Nanobody design against a DUF493 domain-containing protein

The target is a DUF493 domain-containing protein from Cytophagales, and the sequence shown may be one domain of it. DUF marks a family named before its function was known.

Target sequence: MSDNFEAFKKKLDDQHDWPTDYLFKFIVPKSRETEVCDFLPKQKIKIKESKKGNYVSVSAMIEMNSSEEVMGIYEKAHKIEGLIAL

The binder is a nanobody of 122 residues, numbered sequentially along the chain.

Starting binder sequence: QVQLQESGGGLVQAGGSLRLSCAASGNGLDEGSFGWYRQAPGKERELVAGISAPGFTKYADSVKGRFTISRDNAKNTVYLQMNSLKPEDTAVYYCAVGKYLISFLLDRTSYWGQGTQVTVSS

Predicted starting complex, target first:
Amino acid sequence: MSDNFEAFKKKLDDQHDWPTDYLFKFIVPKSRETEVCDFLPKQKIKIKESKKGNYVSVSAMIEMNSSEEVMGIYEKAHKIEGLIAL
Amino acid sequence: QVQLQESGGGLVQAGGSLRLSCAASGNGLDEGSFGWYRQAPGKERELVAGISAPGFTKYADSVKGRFTISRDNAKNTVYLQMNSLKPEDTAVYYCAVGKYLISFLLDRTSYWGQGTQVTVSS
């Protein structure tokens, strides 16, 4: 929304030629991985148990059409309590 | 190596304001999540406010509407503007960073400052 959003979008635009496949990587508490399906297609999601089983690694390779689309995914993701985005 | 140095703490009357600053140095900070945490005597350290690499923010319920976190990536500095201070805000305030795009978890924070005392008198 502010300078931080625009700076991050510019970095994404500098690093990618849209449309392109973008790799999302999240770590979420064990009971929250299904919330990721609210904004990413379930069939594209790969789930791995991390370390001690209290957290789950969730990744997805998704075709994105713009940096704005990527930012939108992060906006939804950050609302998941305990989520880490890599 | 990341180093963090807080400043701006002090003694202030209830209802007053303070602005904390956290100067950061190191590599990859533009891709990190910063947070302000606080610890009062006898209590556990808690997140006060966080700001992710993309710029998304999170606030403890007890400070919403009164505190504002911001970051200036050009200066590698994170700020906490604290308004309408209450005696319950008395604590040591710590700046911290984790090298994740989004993370506001205490146990996933890699680097900590030494802390700055904030004391709010009634």

The site on the target joins two helical stretches to a loop. The helices offer Asn4, Phe5, Phe8, Lys11, Met71, Tyr74, Glu75 and His78; the loop runs from Ile80 to Leu86 and is largely hydrophobic. In the starting binder, Asp30 and Glu31 in CDR1 form salt bridges with the target's Lys11. In CDR2, Phe56 packs against the target's Phe5, Tyr74, Glu75 and His78, and Lys58 pairs with its Glu81. CDR3 covers the target's loop, with Leu101 and Ile102 each making a backbone H-bond to the backbone of Ala85. Structures and outcomes alike are computed: a structure prediction model scores each interface, and no assay has been run.

The first step combines E31L + G32K + K58R + T109V. Binding of this binder to the target, given these mutations, is predicted to rise, and they become the running best. In CDR1, Leu31 gives up Glu31's salt bridge but still packs on the target's Lys11, which Asp30 continues to pair with. In CDR2, Arg58 trades the salt bridge with the target's Glu81 for a side-chain H-bond to the backbone of His78. Positions 32 and 109 have no steady target contact. The contacts do not show which mutation helps.

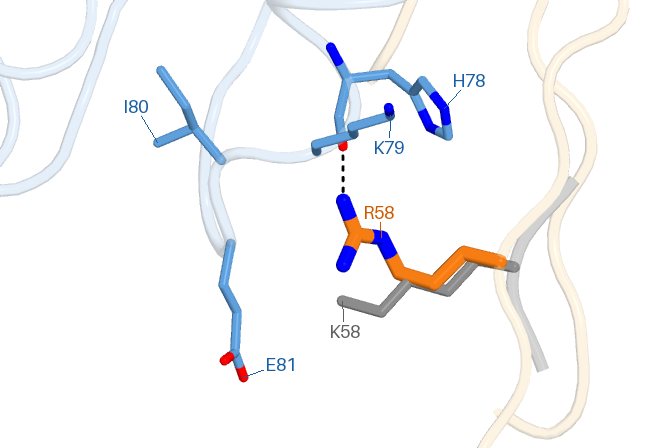
Close-up of K58R, with the old side chain gray, the new one orange, and the target's His78, Lys79, Ile80 and Glu81 blue. Dashes in these pictures mark polar contacts in a single prediction; some don't hold up in repeat predictions, and the text doesn't count them.

The next step takes L31R + L101A + L105M + R108V. The variant looks like a far worse binder than the running best in the model, so the running best stays. Arg31 now sits near the target's Lys11, which has the same charge. In CDR3, Leu101 had packed on the target's Phe8 and Leu86 and held Ala85 by a backbone H-bond; Ala101 keeps only slight contact. Met105 gains the target's Tyr55 and Gly82, while Val108 largely loses Ile84. Like charges and a smaller residue 101 are plausible causes, not separable here.

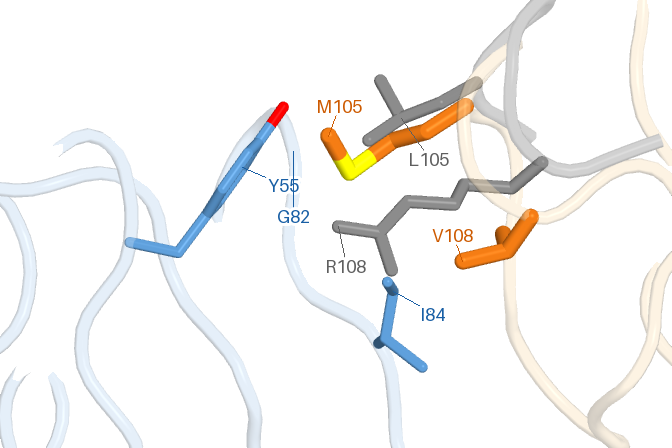
Close-up of L105M and R108V with the target's Tyr55, Gly82 and Ile84.

Next come P54I + L101G. Predicted binding strength for this variant seems far lower than for the running best, which is kept. Pro54 in CDR2 had packed on the target's Phe8 and Met71, and Leu101 on Phe8 and Leu86. The model finds no trustworthy placement for the variant, so there are no new contacts to compare. Glycine has no side chain to fill leucine's place, which may contribute.

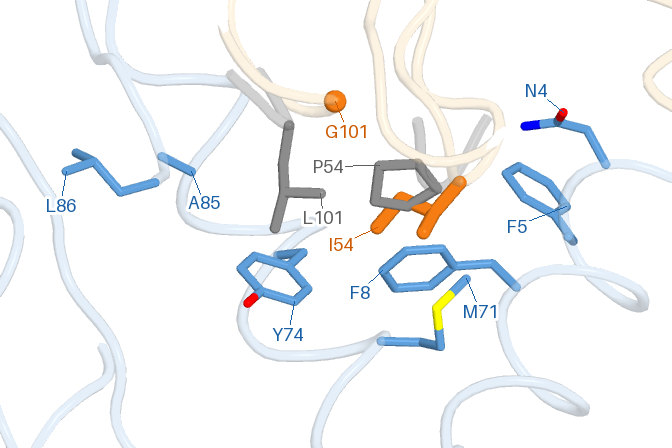
Close-up of P54I and L101G, laid onto the earlier design's pose, with the target's Asn4, Phe5, Phe8, Met71, Tyr74, Ala85 and Leu86.

The following step is D30S + T57A + L101F + S103K. If this combination is tested, it should come out far behind the running best, going by the prediction, and it is dropped. Ser30 cannot form the salt bridge that Asp30 makes with the target's Lys11. Thr57 had only grazed the target's His78, while Ser103 had packed on Ile84. Again the variant has no reliable pose, and the four mutations cannot be told apart.

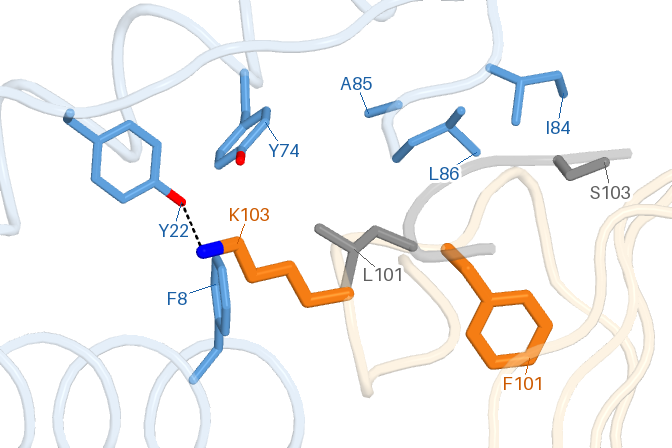
Close-up of L101F and S103K with the target's Phe8, Tyr22, Tyr74, Ile84, Ala85 and Leu86.

Then G28N + L106A are made together, in CDR1 and CDR3. In our computational screen, the pair was predicted to strengthen binding, and both mutations are carried forward. Neither position has a steady target contact before or after, so the contacts do not explain the gain.

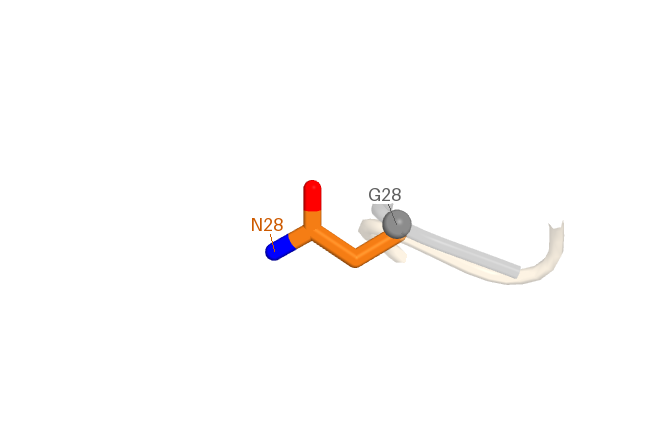
Close-up of G28N, where no target residue is close enough to be drawn.

The next step brings F56Y + L101M + S103L + R108I. Binding of this binder to the target, given these mutations, is predicted to drop sharply, and the running best stands. Tyr56 keeps most of Phe56's contacts, but the whole pose shifts. Met101 only grazes the target's Ile27, Ile84 and Leu86 and loses the backbone H-bond to Ala85; Ile102 loses its own. Leu103 and Ile108 have no steady contact. The damage appears centred on CDR3, though no single mutation can be blamed.

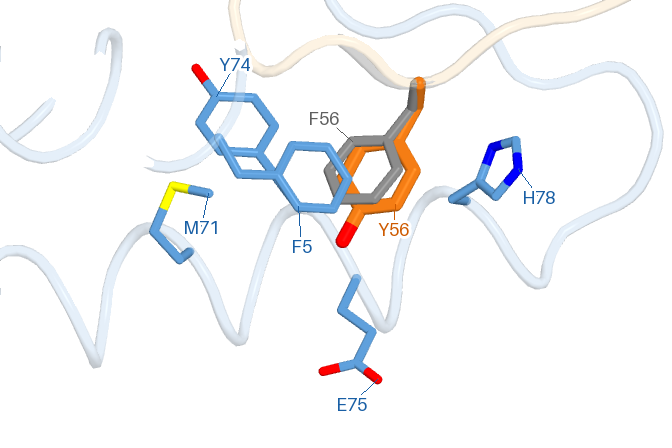
Close-up of F56Y, with the old binder laid onto the new pose, and the target's Phe5, Met71, Tyr74, Glu75 and His78.

Now CDR3 alone is altered, with Y100A + L105T + R108A + S110D. The variant looks like neither a better nor a worse binder than the running best in the prediction, and is not carried forward. Tyr100 had packed on the target's Ile84 and Leu86, Leu105 on Gly82 and Ile84, and Arg108 on Ile84; their smaller replacements make only light contact. Residue 110 touches nothing steadily. By inference, this packing contributes less than its extent suggests.

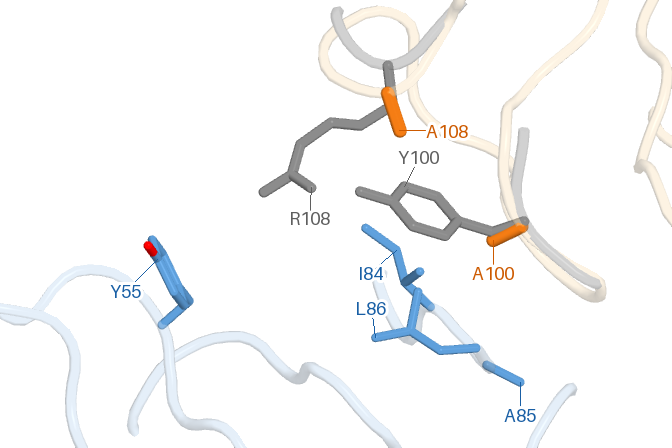
Close-up of Y100A and R108A with the target's Tyr55, Ile84, Ala85 and Leu86.

A single mutation follows, F56I in CDR2. Its predicted binding strength seems far lower than that of the running best, which remains. Ile56 still packs on the target's Tyr74, Glu75 and His78 but loses Phe5 and Met71. Nearby, Pro54 loses its backbone H-bond to Phe5, and Ile102 its packing on His78. A likely reason is that the smaller, non-aromatic side chain fails to hold the Phe5 side of the site here.

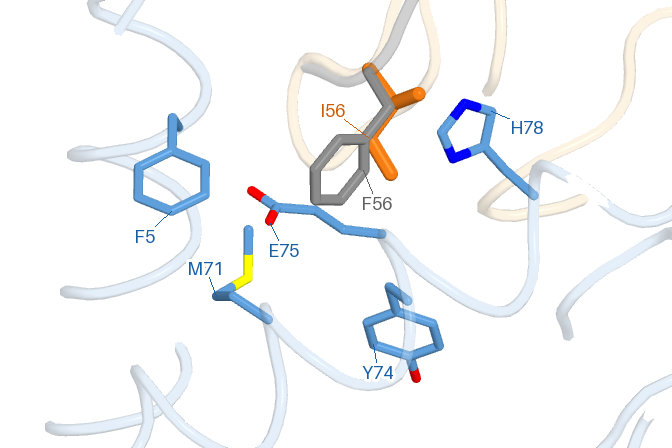
Close-up of F56I with the target's Phe5, Met71, Tyr74, Glu75 and His78.

S103K is next, this time alone. If S103K is tested, it should come out far behind the running best, according to the model, so Ser103 stays. Ser103 only grazes the target's Leu83 and Ile84, and the lysine variant has no dependable pose. A long, charged side chain probably suits these hydrophobic neighbours poorly. The mutation may also account for much of the earlier drop in which it took part.

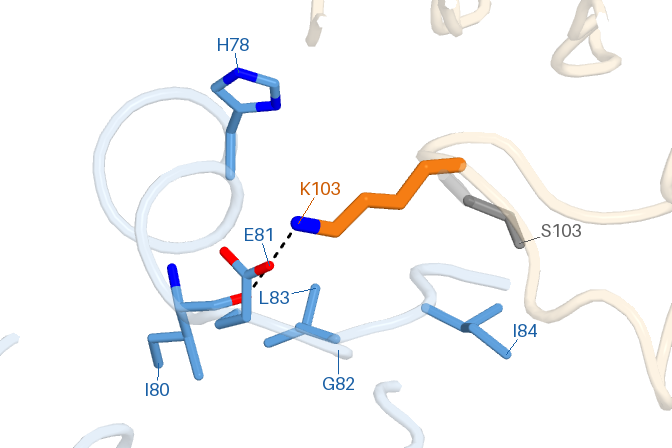
Close-up of S103K with the target's His78, Ile80, Glu81, Gly82, Leu83 and Ile84.

The next pair is F56R + L105F. In our computational screen, it was predicted to weaken binding greatly, and the running best is unchanged. Phe56 had packed on the target's Phe5, Met71, Tyr74, Glu75 and His78, and Leu105 on Gly82 and Ile84. No pose can be relied on for the variant. Arginine's charge may be costly where an aromatic ring had packed, but L105F could share the blame.

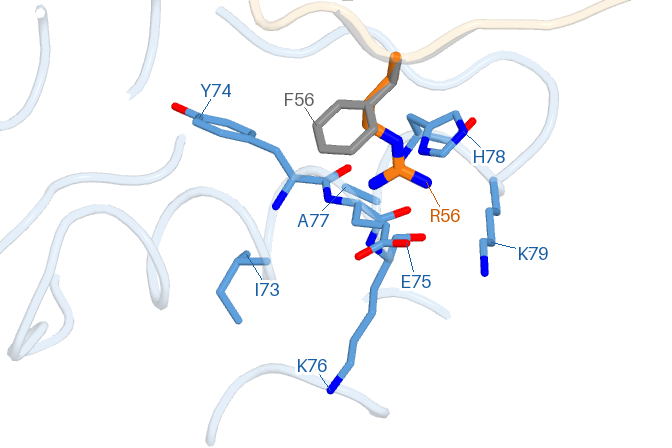
Close-up of F56R, laid onto the earlier design's pose, with the target's Ile73, Tyr74, Glu75, Lys76, Ala77, His78 and Lys79.

F56Y is now tried alone. Binding of this binder to the target, given F56Y, is predicted to stay level, and Phe56 is kept. Tyr56 retains all of phenylalanine's packing and adds side-chain H-bonds to the backbone of the target's Met71 and Glu75. Keeping the aromatic ring probably preserves the fit. The earlier large drop with F56Y therefore more likely came from its partners.

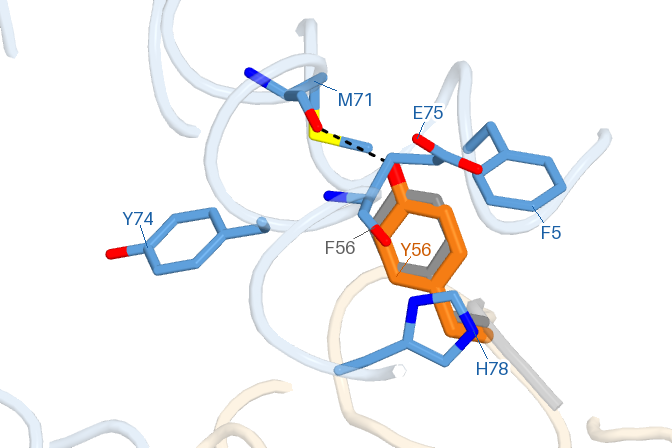
Close-up of F56Y on its own with the target's Phe5, Met71, Tyr74, Glu75 and His78.

The next mutation is G98S, at the start of CDR3. The G98S variant looks like a better binder than the running best in the model, and it takes over that role. Neither residue steadily contacts the target. Elsewhere, Leu101 now packs on the target's Ala85, a modest change that does not clearly explain the gain.

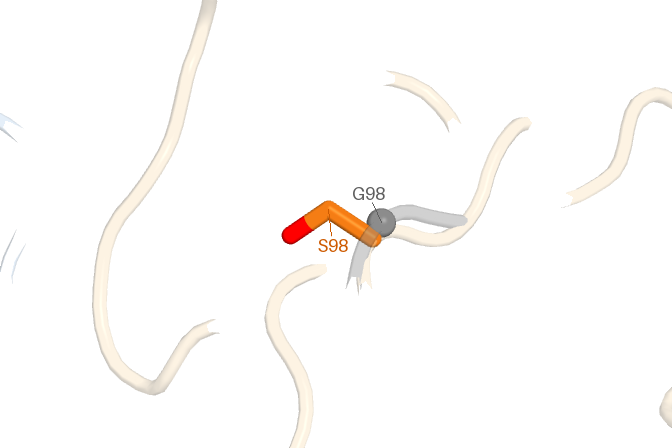
Close-up of G98S, where no target residue is close enough to be drawn.

D30E follows in CDR1. Predicted binding strength for the D30E variant seems level with the running best, and Asp30 stays. Glu30 keeps the salt bridge with the target's Lys11 and also packs on it; Pro54 gains Tyr74, and Ile102 gains Leu83. Retaining the negative charge is the likely reason little changes.

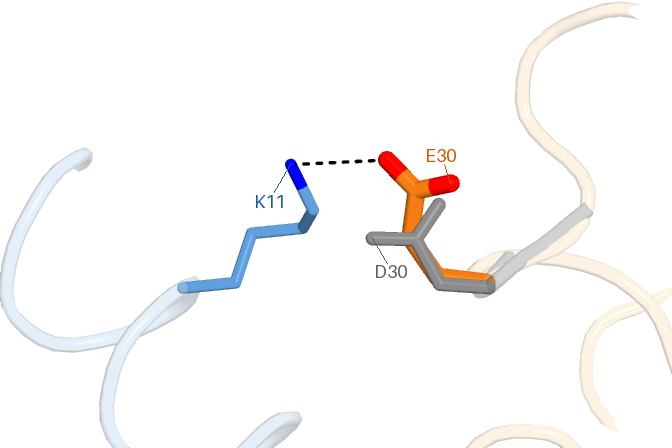
Close-up of D30E with the target's Lys11.

Next, F56L + I102L are joined. If the pair is tested, it should come out behind the running best, by the model's estimate, and it is not adopted. Leu56 loses the target's Phe5, and Leu102 loses Tyr74 and Ala85 packing while keeping its backbone H-bond to Ala85. Arg58 and Ser103 gain some packing. The lost contacts offer a plausible reason, but not a way to divide it.

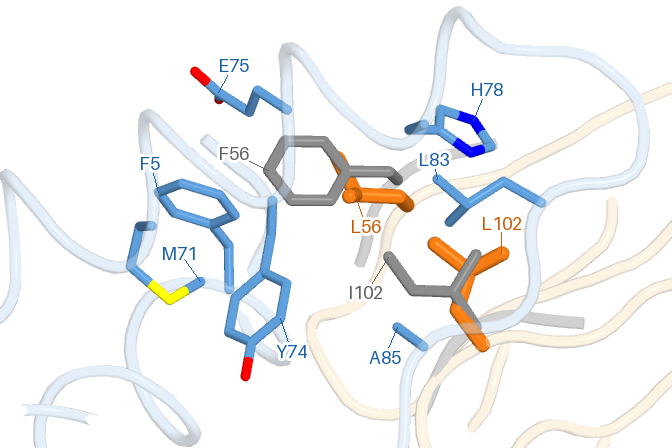
Close-up of F56L and I102L with the target's Phe5, Met71, Tyr74, Glu75, His78, Leu83 and Ala85.

F56Y returns, now in the background containing Ser98. In our computational screen, F56Y was predicted to leave binding unchanged, and Phe56 remains. Tyr56 again keeps the packing and adds side-chain H-bonds to the backbone of the target's Met71 and Glu75. The shared aromatic ring is again the likely reason.

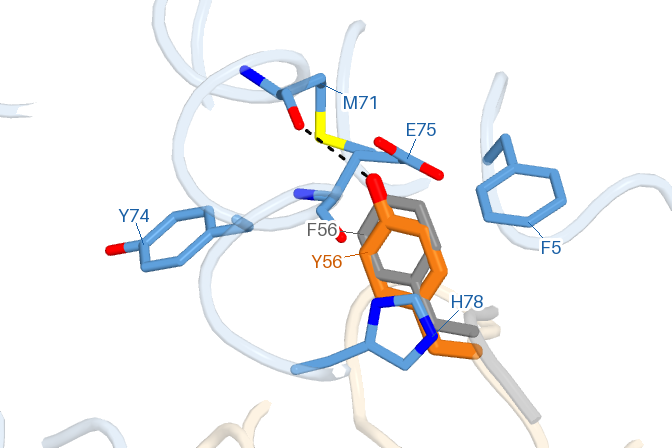
Close-up of F56Y in the Ser98 background with the target's Phe5, Met71, Tyr74, Glu75 and His78.

Another step combines F56T + R58H + Y100M + R108I. Binding of this binder to the target, given these mutations, is predicted to drop sharply, so none is kept. At stake are Phe56's packing, Arg58's H-bond to the target's His78 backbone, and the contacts of Tyr100 and Arg108 with the loop. The variant gives no firm pose. Threonine is small and polar, a probable handicap at position 56, but the effect is shared by four mutations.

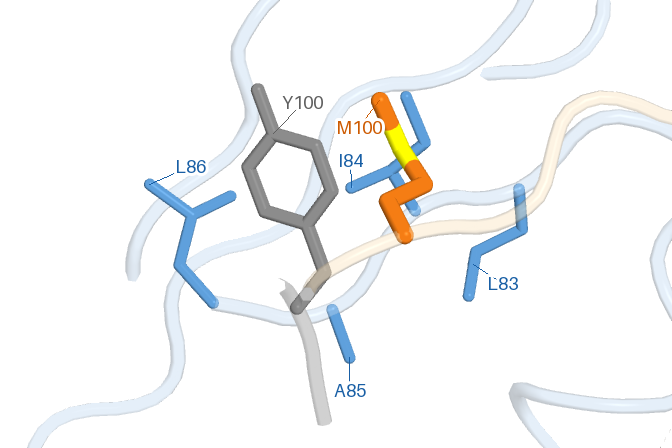
Close-up of Y100M, laid onto the earlier design's pose, with the target's Leu83, Ile84, Ala85 and Leu86.

Then come Y100G + S103A + D107G + S110D. The variant looks like a far worse binder than the running best in the model, which stays in place. Tyr100's packing on the target's Ile84 and Leu86 and Ser103's light touch on Leu83 and Ile84 are at stake; residues 107 and 110 had no steady contact. With no trustworthy pose, the contacts cannot say which mutation matters.

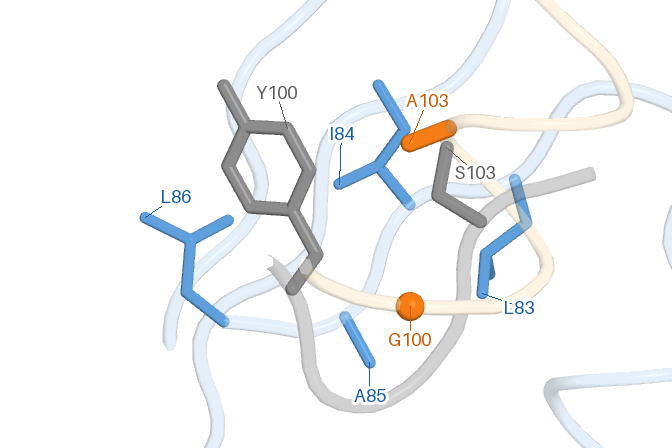
Close-up of Y100G and S103A, laid onto the earlier design's pose, with the target's Leu83, Ile84, Ala85 and Leu86.

F56I reappears, joined by T57S. Predicted binding strength for the F56I + T57S variant seems level with the running best, which is retained. Here Ile56 keeps the target's Phe5, Glu75 and His78 but loses Tyr74, which Pro54 picks up while losing Met71. Ser57 loses a slight touch on His78, and Ile102 gains Leu83. Keeping Phe5 may explain the contrast with F56I alone, but both the partner mutation and the Ser98 background differ.

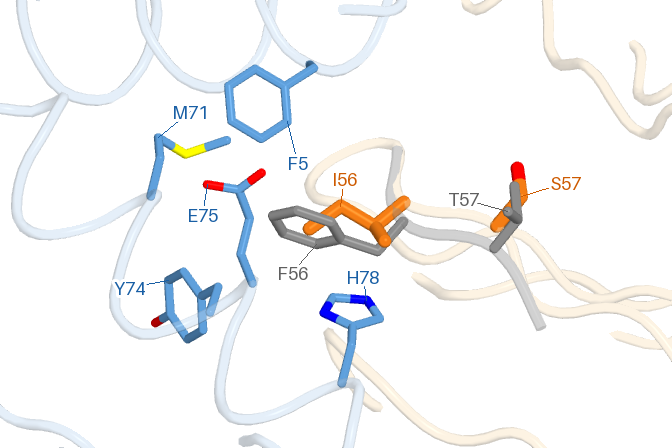
Close-up of F56I and T57S with the target's Phe5, Met71, Tyr74, Glu75 and His78.

The overall best is the design reached with G98S. It carries G28N + E31L + G32K + K58R + G98S + L106A + T109V, and is predicted to bind far better than the starting design, through a confidently modelled interface.

Final binder sequence: QVQLQESGGGLVQAGGSLRLSCAASGNNLDLKSFGWYRQAPGKERELVAGISAPGFTRYADSVKGRFTISRDNAKNTVYLQMNSLKPEDTAVYYCAVSKYLISFLADRVSYWGQGTQVTVSS

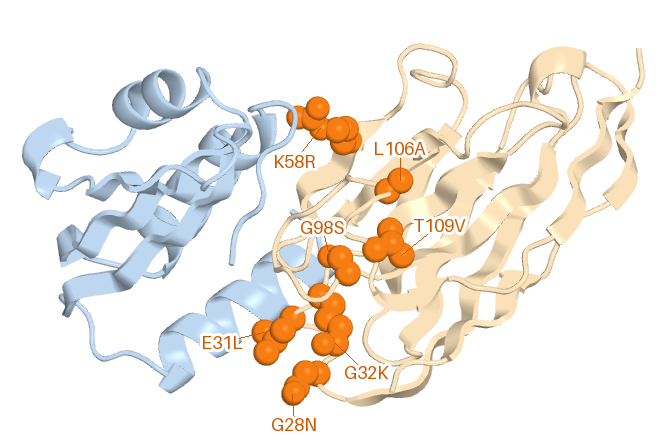
The whole final complex, with the target pale blue, the binder pale orange, and the side chains that differ from the start shown as orange spheres.

What does this target want from a binder? The predictions favor a negative charge at position 30 to pair with the target's Lys11; aspartate and glutamate serve equally. At 31, leucine is compatible with the best design, while arginine appears only in a combination that fares badly. Position 56 favors an aromatic side chain, phenylalanine or tyrosine, against the target's Phe5 and the helix bearing Tyr74 and His78. Isoleucine there depends on context, and leucine, threonine and arginine appear only in losing combinations. Arg58 adds an H-bond to the target's His78 backbone.

In CDR3, Leu101 and Ile102 look central, combining hydrophobic packing with backbone H-bonds to the target's Ala85. Every replacement tried at either position sits in a weaker variant, though never alone. Ser103 is best left small and uncharged: lysine is predicted to be harmful by itself, while alanine and leucine are clouded by their partners. Positions 100, 105 and 108 tolerate one joint trimming, so their packing seems less critical, but that is no licence for any substitution. Finally, the gains involving residues without target contact are a reminder that a contact list does not explain everything.